Scientist: The target is a DUF3301 domain-containing protein from Gammaproteobacteria: MNDPASSVIPALLLLGAVGLWWHASTQALDRARQVARNFCHRQRWQLLDQTVSIQSTYARRGGYGLELVRRYRFDFCPDGSSRMPGGVLMRGGRPLRIWADGPDGKVVEELT

The starting design is an antibody Fv: VH: EVQLQESGPSLVKPSQTLSLTCSVTGVSVTESFWNWIRKFPGNKFEYMGYIDEDGDTDYNPSLKSRISFTRDTSKNQFYLKLNSVTTEDTATYYCAIDQGTIWGAGTTVTVSS VL: DVVMTQSPVSLPVSLGDQASISCRSSQSLLGSNGKNSLHWFLQKPGQSPKLLIYKASNRASGVPDRFSGSGSGTDFTFKISRVEAEDLGVYFCFQGLYVPFTFGGGTKLEIK

Here is the predicted structure of the unmutated complex.
């Protein structure tokens, strides 16, 4: 028995799942941007906000089932004239590690 | 739980390439930050560099021209290659997870004619 | 490179004594998150290094309460409240903030 209503319910569930995934991804990007901005601000560096982008995503088993681990890259300006790269590793909404090619050398901060 | 084991030759001739393997159990090599560290005679440690979760590497500038790290995710191993070795590269080589949470047992490599 | 200066080089003690080891860095190890990337390791003869203290003051899993760490910025102290025979070996401080990461010269803890 394949009627139009039985096809609509699976399609609506798929659209809902895609929407939830999109919302979660957008929230994660916003959190990563905020972490990168705070990191740069504390060192008197200016984050180039529009450069924050996802580099990779993978799932890892956590205490509550699957957790997504996302790696972001960003660029920042330490002195008003140069552009240097950095990155942040996020587990859900928590930062695990942040790194940057700073003017005094490359830094790596474990945040857990 | 997490265990690391170094393997490779114990003797290498000068000018050759030293190749070492770190075999990992208890966690995937793609899920952590992996280091190579060596200890010279006289208890001096030198950090050699890391390979991260995405396979990106960063090396000690003193070694950058001669060193490379790679990994094999299917074997759950990561590797050290050190080119053009001299007797000054004689050391015990360790692999380690993260910032030294767990170290391998170490492997002693002698560079001698 | 960040220079890590560790003292003393040798520390003879009697069992049950307090032991204290100093580590000083040429640059501040205080990260943007307010935590210090300074760790303490013990290497016993014939063994690989074991982590004792991470981020200046946190005991690693399975490390007895008699081990402690303190300090911030450039000056750090490691203490053993009551030395036991199993504590003998060489202690190293390690900075994990600036690449390349660097080690102190080591302190040999030995029975007098």
């Amino acid at each position: 028995m394949n009627d139009p209503a039985s096809s609509v319910i699976p399609a609506l569930l798929l659209l809902g799942a895609v929407g939830l995934w999109w919302h979660a991804s957008t929230q994660a990007l916003d959190r990563a941007r905020q972490v990168a901005r705070n990191f740069c601000h504390r060192q008197r560096w200016q984050l180039l906000d529009q450069t924050v982008s996802i580099q990779s995503t993978y799932a890892r088993r956590g205490g509550y089932g699957l957790e997504l681990v996302r790696r972001y890259r960003f660029d920042f300006c330490p002195d008003g004239s140069s552009r240097m790269p950095g990155g942040v590793l996020m587990r859900g909404g928590r930062p695990l590690r942040i790194w940057a090619d700073g003017p005094d050398g490359k830094v790596v901060e474990e945040l857990t | 739980e997490v265990q690391l084991q170094e393997s490779g030759p114990s003797l290498v001739k000068p000018s050759q390439t030293l190749s070492l393997t770190c075999s990992v159990t208890g966690v995937s090599v793609t899920e952590s930050f992996w280091n190579w560290i060596r200890k010279f005679p006289g208890n001096k440690f030198e950090y050699m560099g890391y390979i991260d979760e995405d396979g990106d590497t960063d090396y000690n500038p003193s070694l950058k021209s001669r060193i490379s790290f790679t990994r094999d995710t299917s074997k759950n191993q990561f590797y050290l290659k050190l080119n053009s070795v001299t007797t000054e590269d004689t050391a015990t080589y360790y692999c380690a997870i993260d910032q030294g949470t767990i170290w391998g047992a170490g492997t002693t490599v002698t560079v001698s004619s | 490179d960040v220079v890590m200066t560790q003292s003393p080089v040798s520390l003879p003690v009697s069992l049950g004594d307090q032991a204290s080891i100093s580590c000083r860095s040429s640059q501040s190890l205080l990260g943007s998150n307010g935590k210090n990337s300074l760790h303490w390791f013990l290497q016993k003869p014939g063994q690989s290094p074991k982590l004792l203290i991470y981020k200046a003051s946190n005991r690693a899993s399975g490390v007895p309460d008699r081990f402690s760490g303190s300090g911030s910025g450039t000056d750090f102290t490691f203490k053993i409240s009551r030395v036991e025979a199993e504590d003998l070996g060489v202690y190293f401080c390690f900075q994990g903030l600036y690449v390349p990461f660097t080690f102190g010269g080591g302190t040999k803890l030995e029975i007098k």

How does it sit?

Colleague: All structures and outcomes here come from computation, not measurement. Numbering runs sequentially along each chain. Acidic heavy-chain residues in CDR-H1 and CDR-H2 form salt bridges with target R60, R71, R97 and K106. Light-chain CDR-L3 pairs backbone to backbone with the target strand at K106 and V108, while light-chain S32 rests against target helix residues F39 and R42. Each trial alters the template, meaning the best design so far.

Scientist: Heavy-chain T30 grazes target Y58. Does T30E reduce predicted binding?

Colleague: No, predicted binding holds. Glutamate also only grazes Y58, apparently finding no charged partner. The template stays.

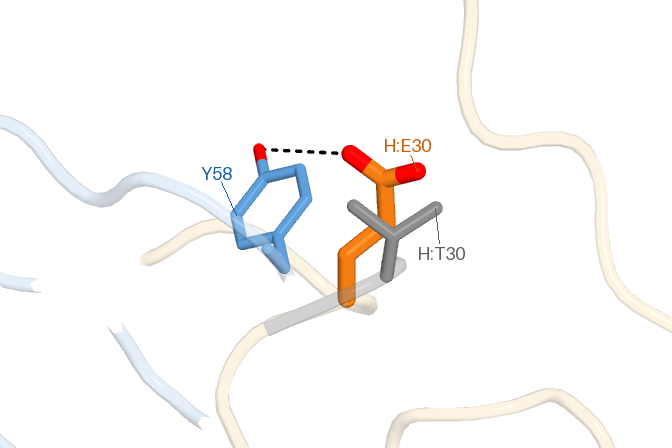
Heavy-chain T30E near target Y58, with the old side chain gray, the new one orange and target residues blue. Dashes in these pictures mark polar contacts in a single prediction; the description keeps to bonds found in a majority of the models.

Scientist: Light-chain F101 rests against target V108. After F101R, does the modelled antibody bind more or less avidly?

Colleague: Less avidly, the prediction suggests. Arginine forms a salt bridge with target E110 but gives up V108, and several heavy-chain contacts disappear. The charge pair probably cannot repay the lost hydrophobic packing.

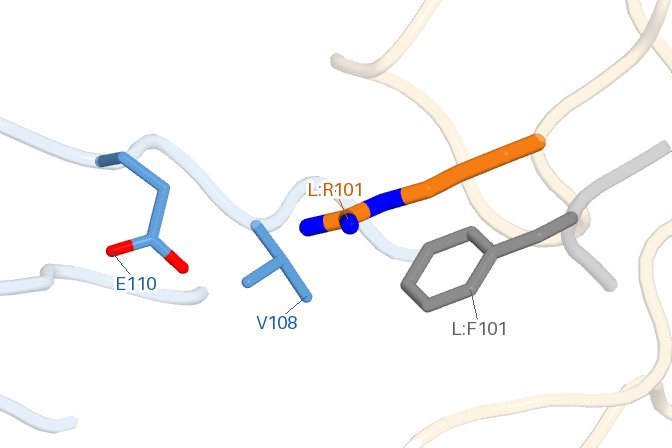
Light-chain F101R with target V108 and E110.

Scientist: Light-chain N33 lies against target L111. Is this binder improved by N33T?

Colleague: It appears not; the predicted outcome is unchanged. Threonine only skims target R42, E109 and L111, so close packing on L111 seems dispensable.

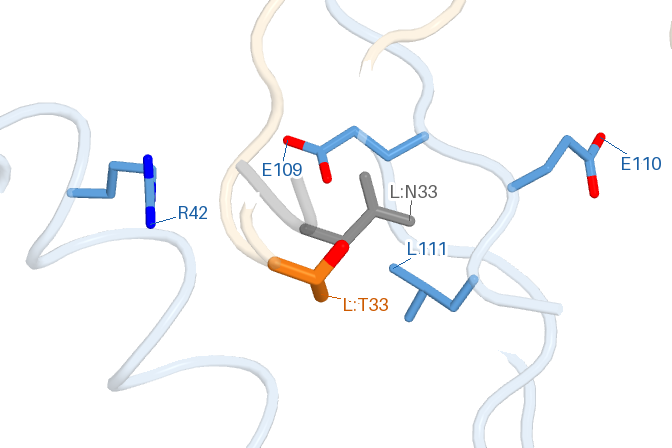
Light-chain N33T with target R42, E109, E110 and L111.

Scientist: Heavy-chain F33 contacts target R97, and light-chain N33 contacts target L111. Heavy-chain F33I with light-chain N33Q would impair recognition. True?

Colleague: Not true; predicted recognition stays steady. Both replacements keep those contacts, suggesting that packing against R97 needs no aromatic ring.

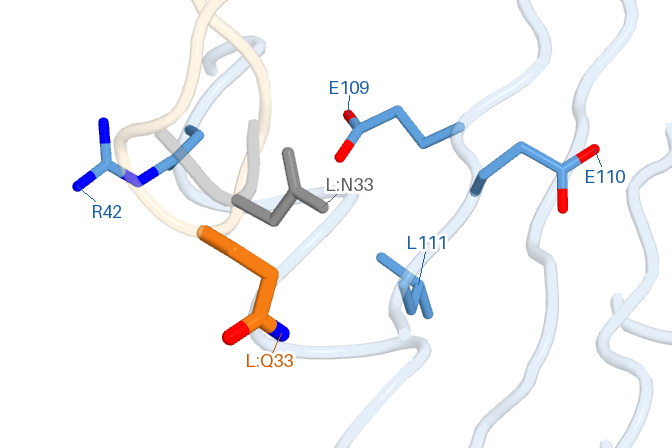
Light-chain N33Q with target R42, E109, E110 and L111.

Scientist: Light-chain S32 touches target F39 and hydrogen-bonds to target R42 and E109; light-chain V99 pairs with target K106. Do S32N and V99D together strengthen predicted binding?

Colleague: No, predicted binding gets far weaker. Asparagine adds packing on target Q43 but loses serine's side-chain bond to E109, and light-chain K55 loses contacts with target E110 and T112. Aspartate keeps valine's contacts. Crowding at position 32 or burying charge at 99 might be costly, but neither mutation is isolated.

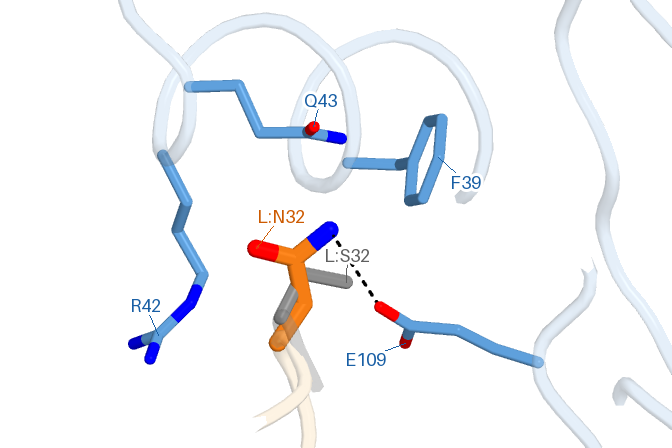
Light-chain S32N with target F39, R42, Q43 and E109.

Scientist: Heavy-chain T30 is just within reach of target Y58. Does T30Y reduce modelled binding?

Colleague: No, binding is predicted to hold. Tyrosine hardly meets Y58 either, so its bulk seems to go unused.

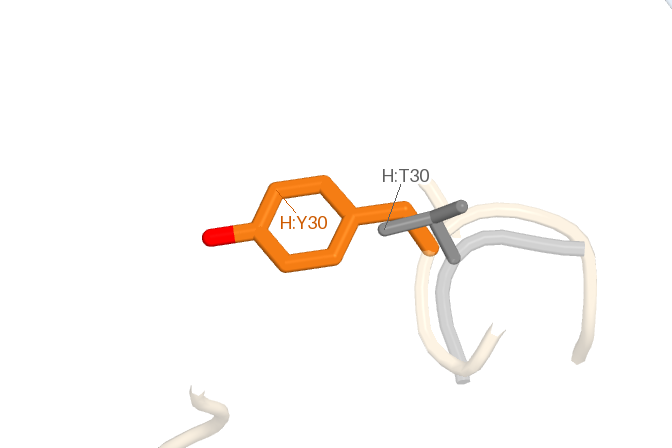
Heavy-chain T30Y, with no target residue close enough to draw.

Scientist: Light-chain L97 pairs with the backbone of target V108 and leans on target E109. After L97Y, is predicted binding more or less avid?

Colleague: More avid, by the prediction, and this becomes the template. Tyrosine keeps the backbone bond, lies along target V107, V108 and E109, and hydrogen-bonds to target Q43 and E109. Its ring probably covers the strand better while its hydroxyl reaches the helix.

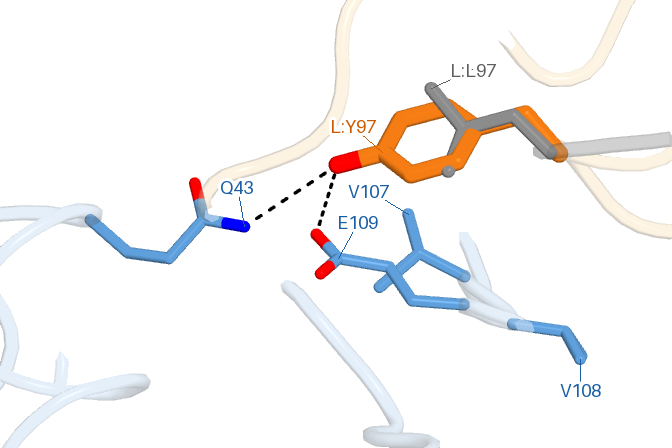
Light-chain L97Y with target Q43, V107, V108 and E109.

Scientist: Heavy-chain F33 rests on target R97; heavy-chain D54 hydrogen-bonds to target S56 and forms a salt bridge with target R71. Is the binder improved by F33Y plus D54P?

Colleague: It appears so in the prediction, and both join the template. Tyrosine keeps R97 and adds packing and a hydrogen bond with target E110. Proline trades the polar contacts for hydrophobic target V69 and L89. Heavy-chain T30 now settles against target Y58, although some contacts elsewhere go. The hydroxyl, the nonpolar packing or both could explain the gain.

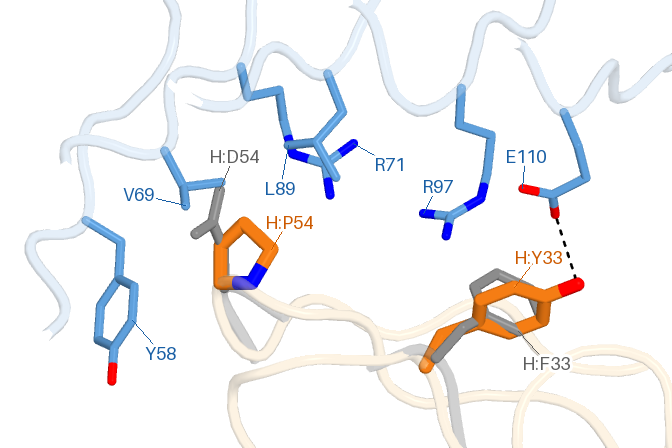
Heavy-chain D54P and F33Y with target Y58, V69, R71, L89, R97 and E110, the old binder overlaid on the new pose.

Scientist: Heavy-chain D58 has a salt bridge to target K106. D58S would impair recognition. True?

Colleague: Not true; computed recognition stays steady. Serine makes no lasting target contact, so the bridge probably contributes little, perhaps because water competes for both charges. The template keeps aspartate.

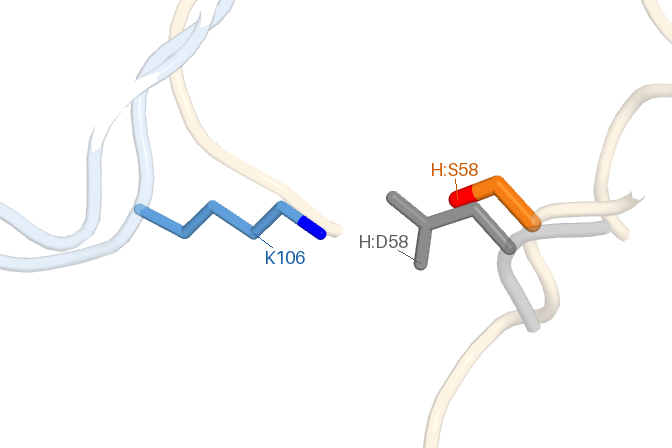
Heavy-chain D58S with target K106.

Scientist: Light-chain G31 brushes target E109, and light-chain K55 now only skims target E110 and T112. Do G31R and K55H strengthen predicted binding?

Colleague: No, predicted binding gets weaker. Arginine lies against E109 and bonds to the backbone of E110, while light-chain N33 loses its own bond to that backbone. Histidine makes no stable contact. Losing glycine's flexibility might strain the loop, but the contacts don't settle which mutation is responsible.

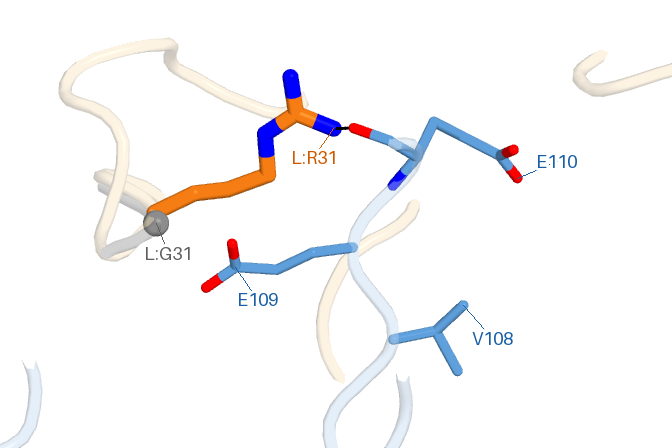
Light-chain G31R with target V108, E109 and E110.

Scientist: Heavy-chain T30 now sits against target Y58. Does T30V reduce computed binding?

Colleague: No, computed binding holds. The similarly shaped valine keeps that contact, suggesting threonine's hydroxyl matters little.

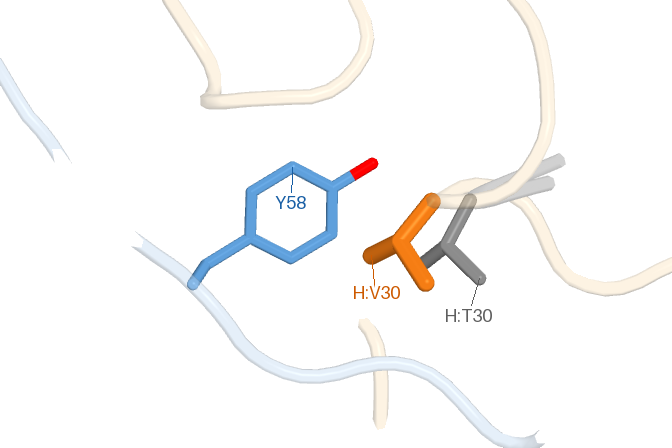
Heavy-chain T30V with target Y58.

Scientist: From that same contact with target Y58, does heavy-chain T30E make this template bind more or less avidly?

Colleague: More avidly, the prediction suggests, and it is carried forward. Glutamate packs against target Y58 and R60, hydrogen-bonding to the first and forming a salt bridge with the second. Heavy-chain P54 and framework R71 also engage Y58. This mutation made no difference earlier; the intervening mutations probably bring the loop within reach of its partners.

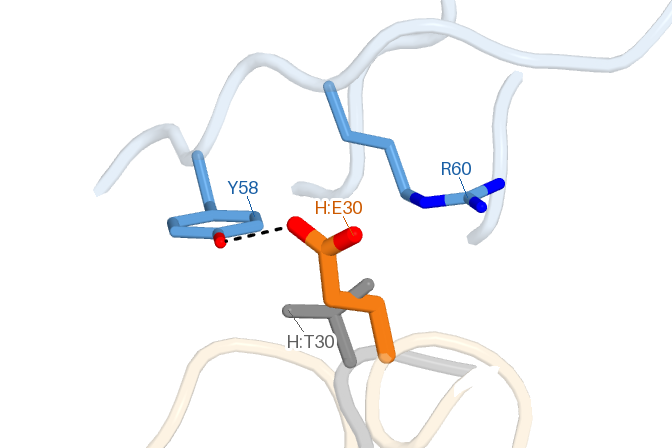
Heavy-chain T30E with target Y58 and R60.

Scientist: Heavy-chain S32 grazes target R91, while heavy-chain D56 forms a salt bridge with target R71. Is the binder improved by S32R with D56G?

Colleague: It appears not; predicted binding is much the same. Arginine finds no steady partner, and glycine scarcely reaches target R71. That bridge may be expendable because heavy-chain D52 pairs with the same arginine in the template.

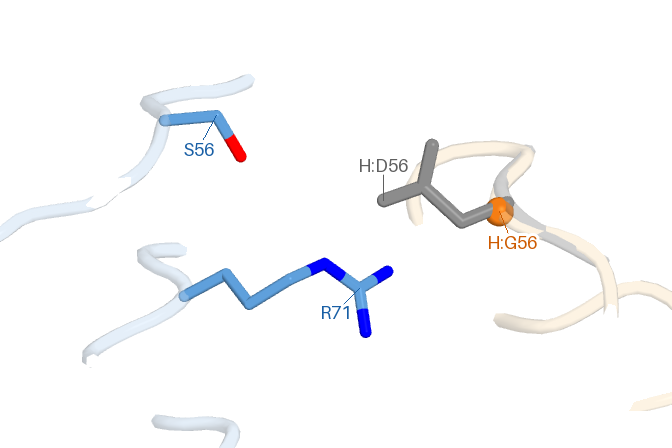
Heavy-chain D56G with target S56 and R71.

Scientist: Heavy-chain E53 lies against target L89 and L96 and forms a salt bridge with target R97. E53L would impair recognition. True?

Colleague: True, recognition is predicted to suffer. Leucine contacts target V69 and L89, but the bridge goes, and heavy-chain Y33 loses its hold on target E110. Glutamate probably helps position the neighboring loops in a way that hydrophobic packing alone cannot.

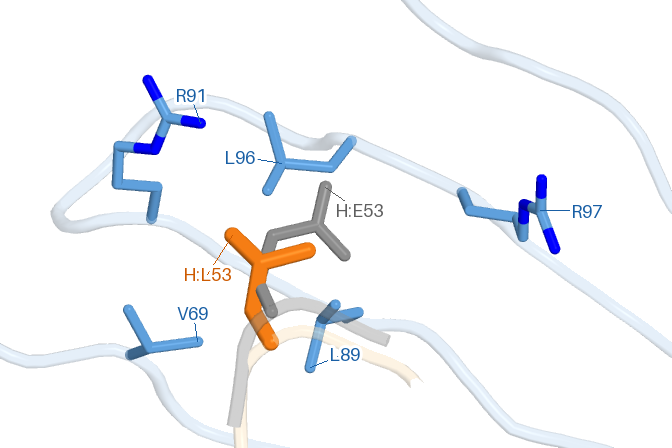
Heavy-chain E53L with target V69, L89, R91, L96 and R97.

Scientist: Heavy-chain D56 both packs and pairs its charge with target R71. Does D56E strengthen predicted binding?

Colleague: No, predicted binding stays about the same. The longer side chain keeps the packing without the salt bridge, again suggesting that this bridge is optional.

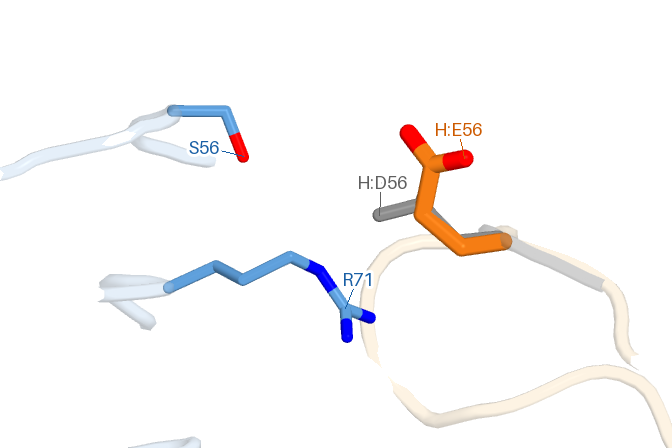
Heavy-chain D56E with target S56 and R71.

Scientist: Heavy-chain S28 brushes target R60; heavy-chain Y33 rests on target R97 and E110, hydrogen-bonding to the latter. Do S28T and Y33W reduce modelled binding?

Colleague: No, modelled binding holds. Threonine hydrogen-bonds to R60, and tryptophan adds target V108 but loses the bond to E110. Light-chain K55 gains a salt bridge to E110 while heavy-chain E31 loses its bridge to R60. Gains and losses may cancel, and the template stays.

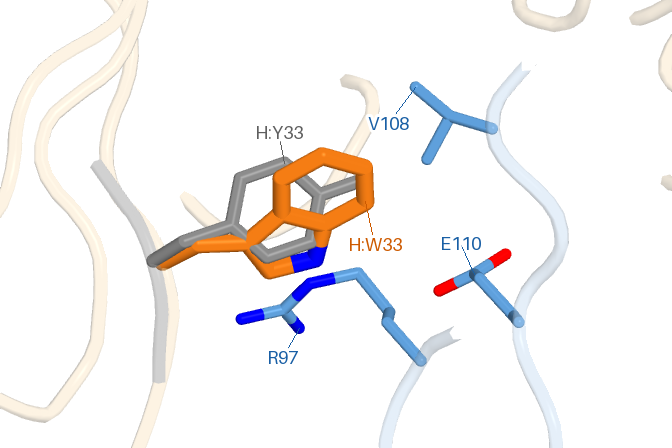
Heavy-chain Y33W with target R97, V108 and E110.

Scientist: Which design comes out best overall?

Colleague: The one carrying light-chain L97Y and heavy-chain F33Y, D54P and T30E. It is predicted to be far better than the start, with a confidently modelled interface: VH: EVQLQESGPSLVKPSQTLSLTCSVTGVSVEESYWNWIRKFPGNKFEYMGYIDEPGDTDYNPSLKSRISFTRDTSKNQFYLKLNSVTTEDTATYYCAIDQGTIWGAGTTVTVSS VL: DVVMTQSPVSLPVSLGDQASISCRSSQSLLGSNGKNSLHWFLQKPGQSPKLLIYKASNRASGVPDRFSGSGSGTDFTFKISRVEAEDLGVYFCFQGYYVPFTFGGGTKLEIK

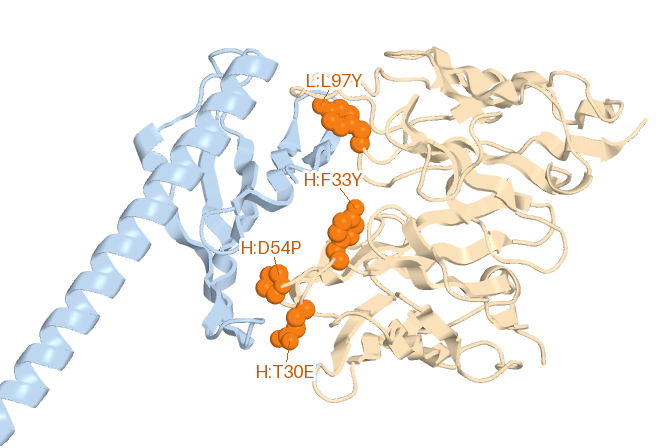
The whole final complex, with the target pale blue, the binder pale orange and side chains that differ from the start as orange spheres.

Scientist: What does this target want from a binder?

Colleague: On the light chain, the predictions favor backbone pairing from positions 97 and 99 to target V108 and K106. They favor tyrosine at 97 to link the target's strand and helix, hydrophobic F101 against target V108, and probably a small polar residue at 32.

On the heavy chain, they favor glutamates that both pack and pair charges: E53 with target R97, and E30 with target Y58 and R60 once the loop sits close enough. Heavy-chain Y33 and P54 are favored as a pair, reaching target E110 and the target's V69 and L89 patch. Heavy-chain E31 and D52 supply further salt bridges, though their worth is untested, while those from D56 and D58 each look dispensable.

The predictions argue against light-chain F101R, heavy-chain E53L, and the light-chain pairs S32N with V99D and G31R with K55H. They favor matching each patch's chemistry over simply adding charge or bulk.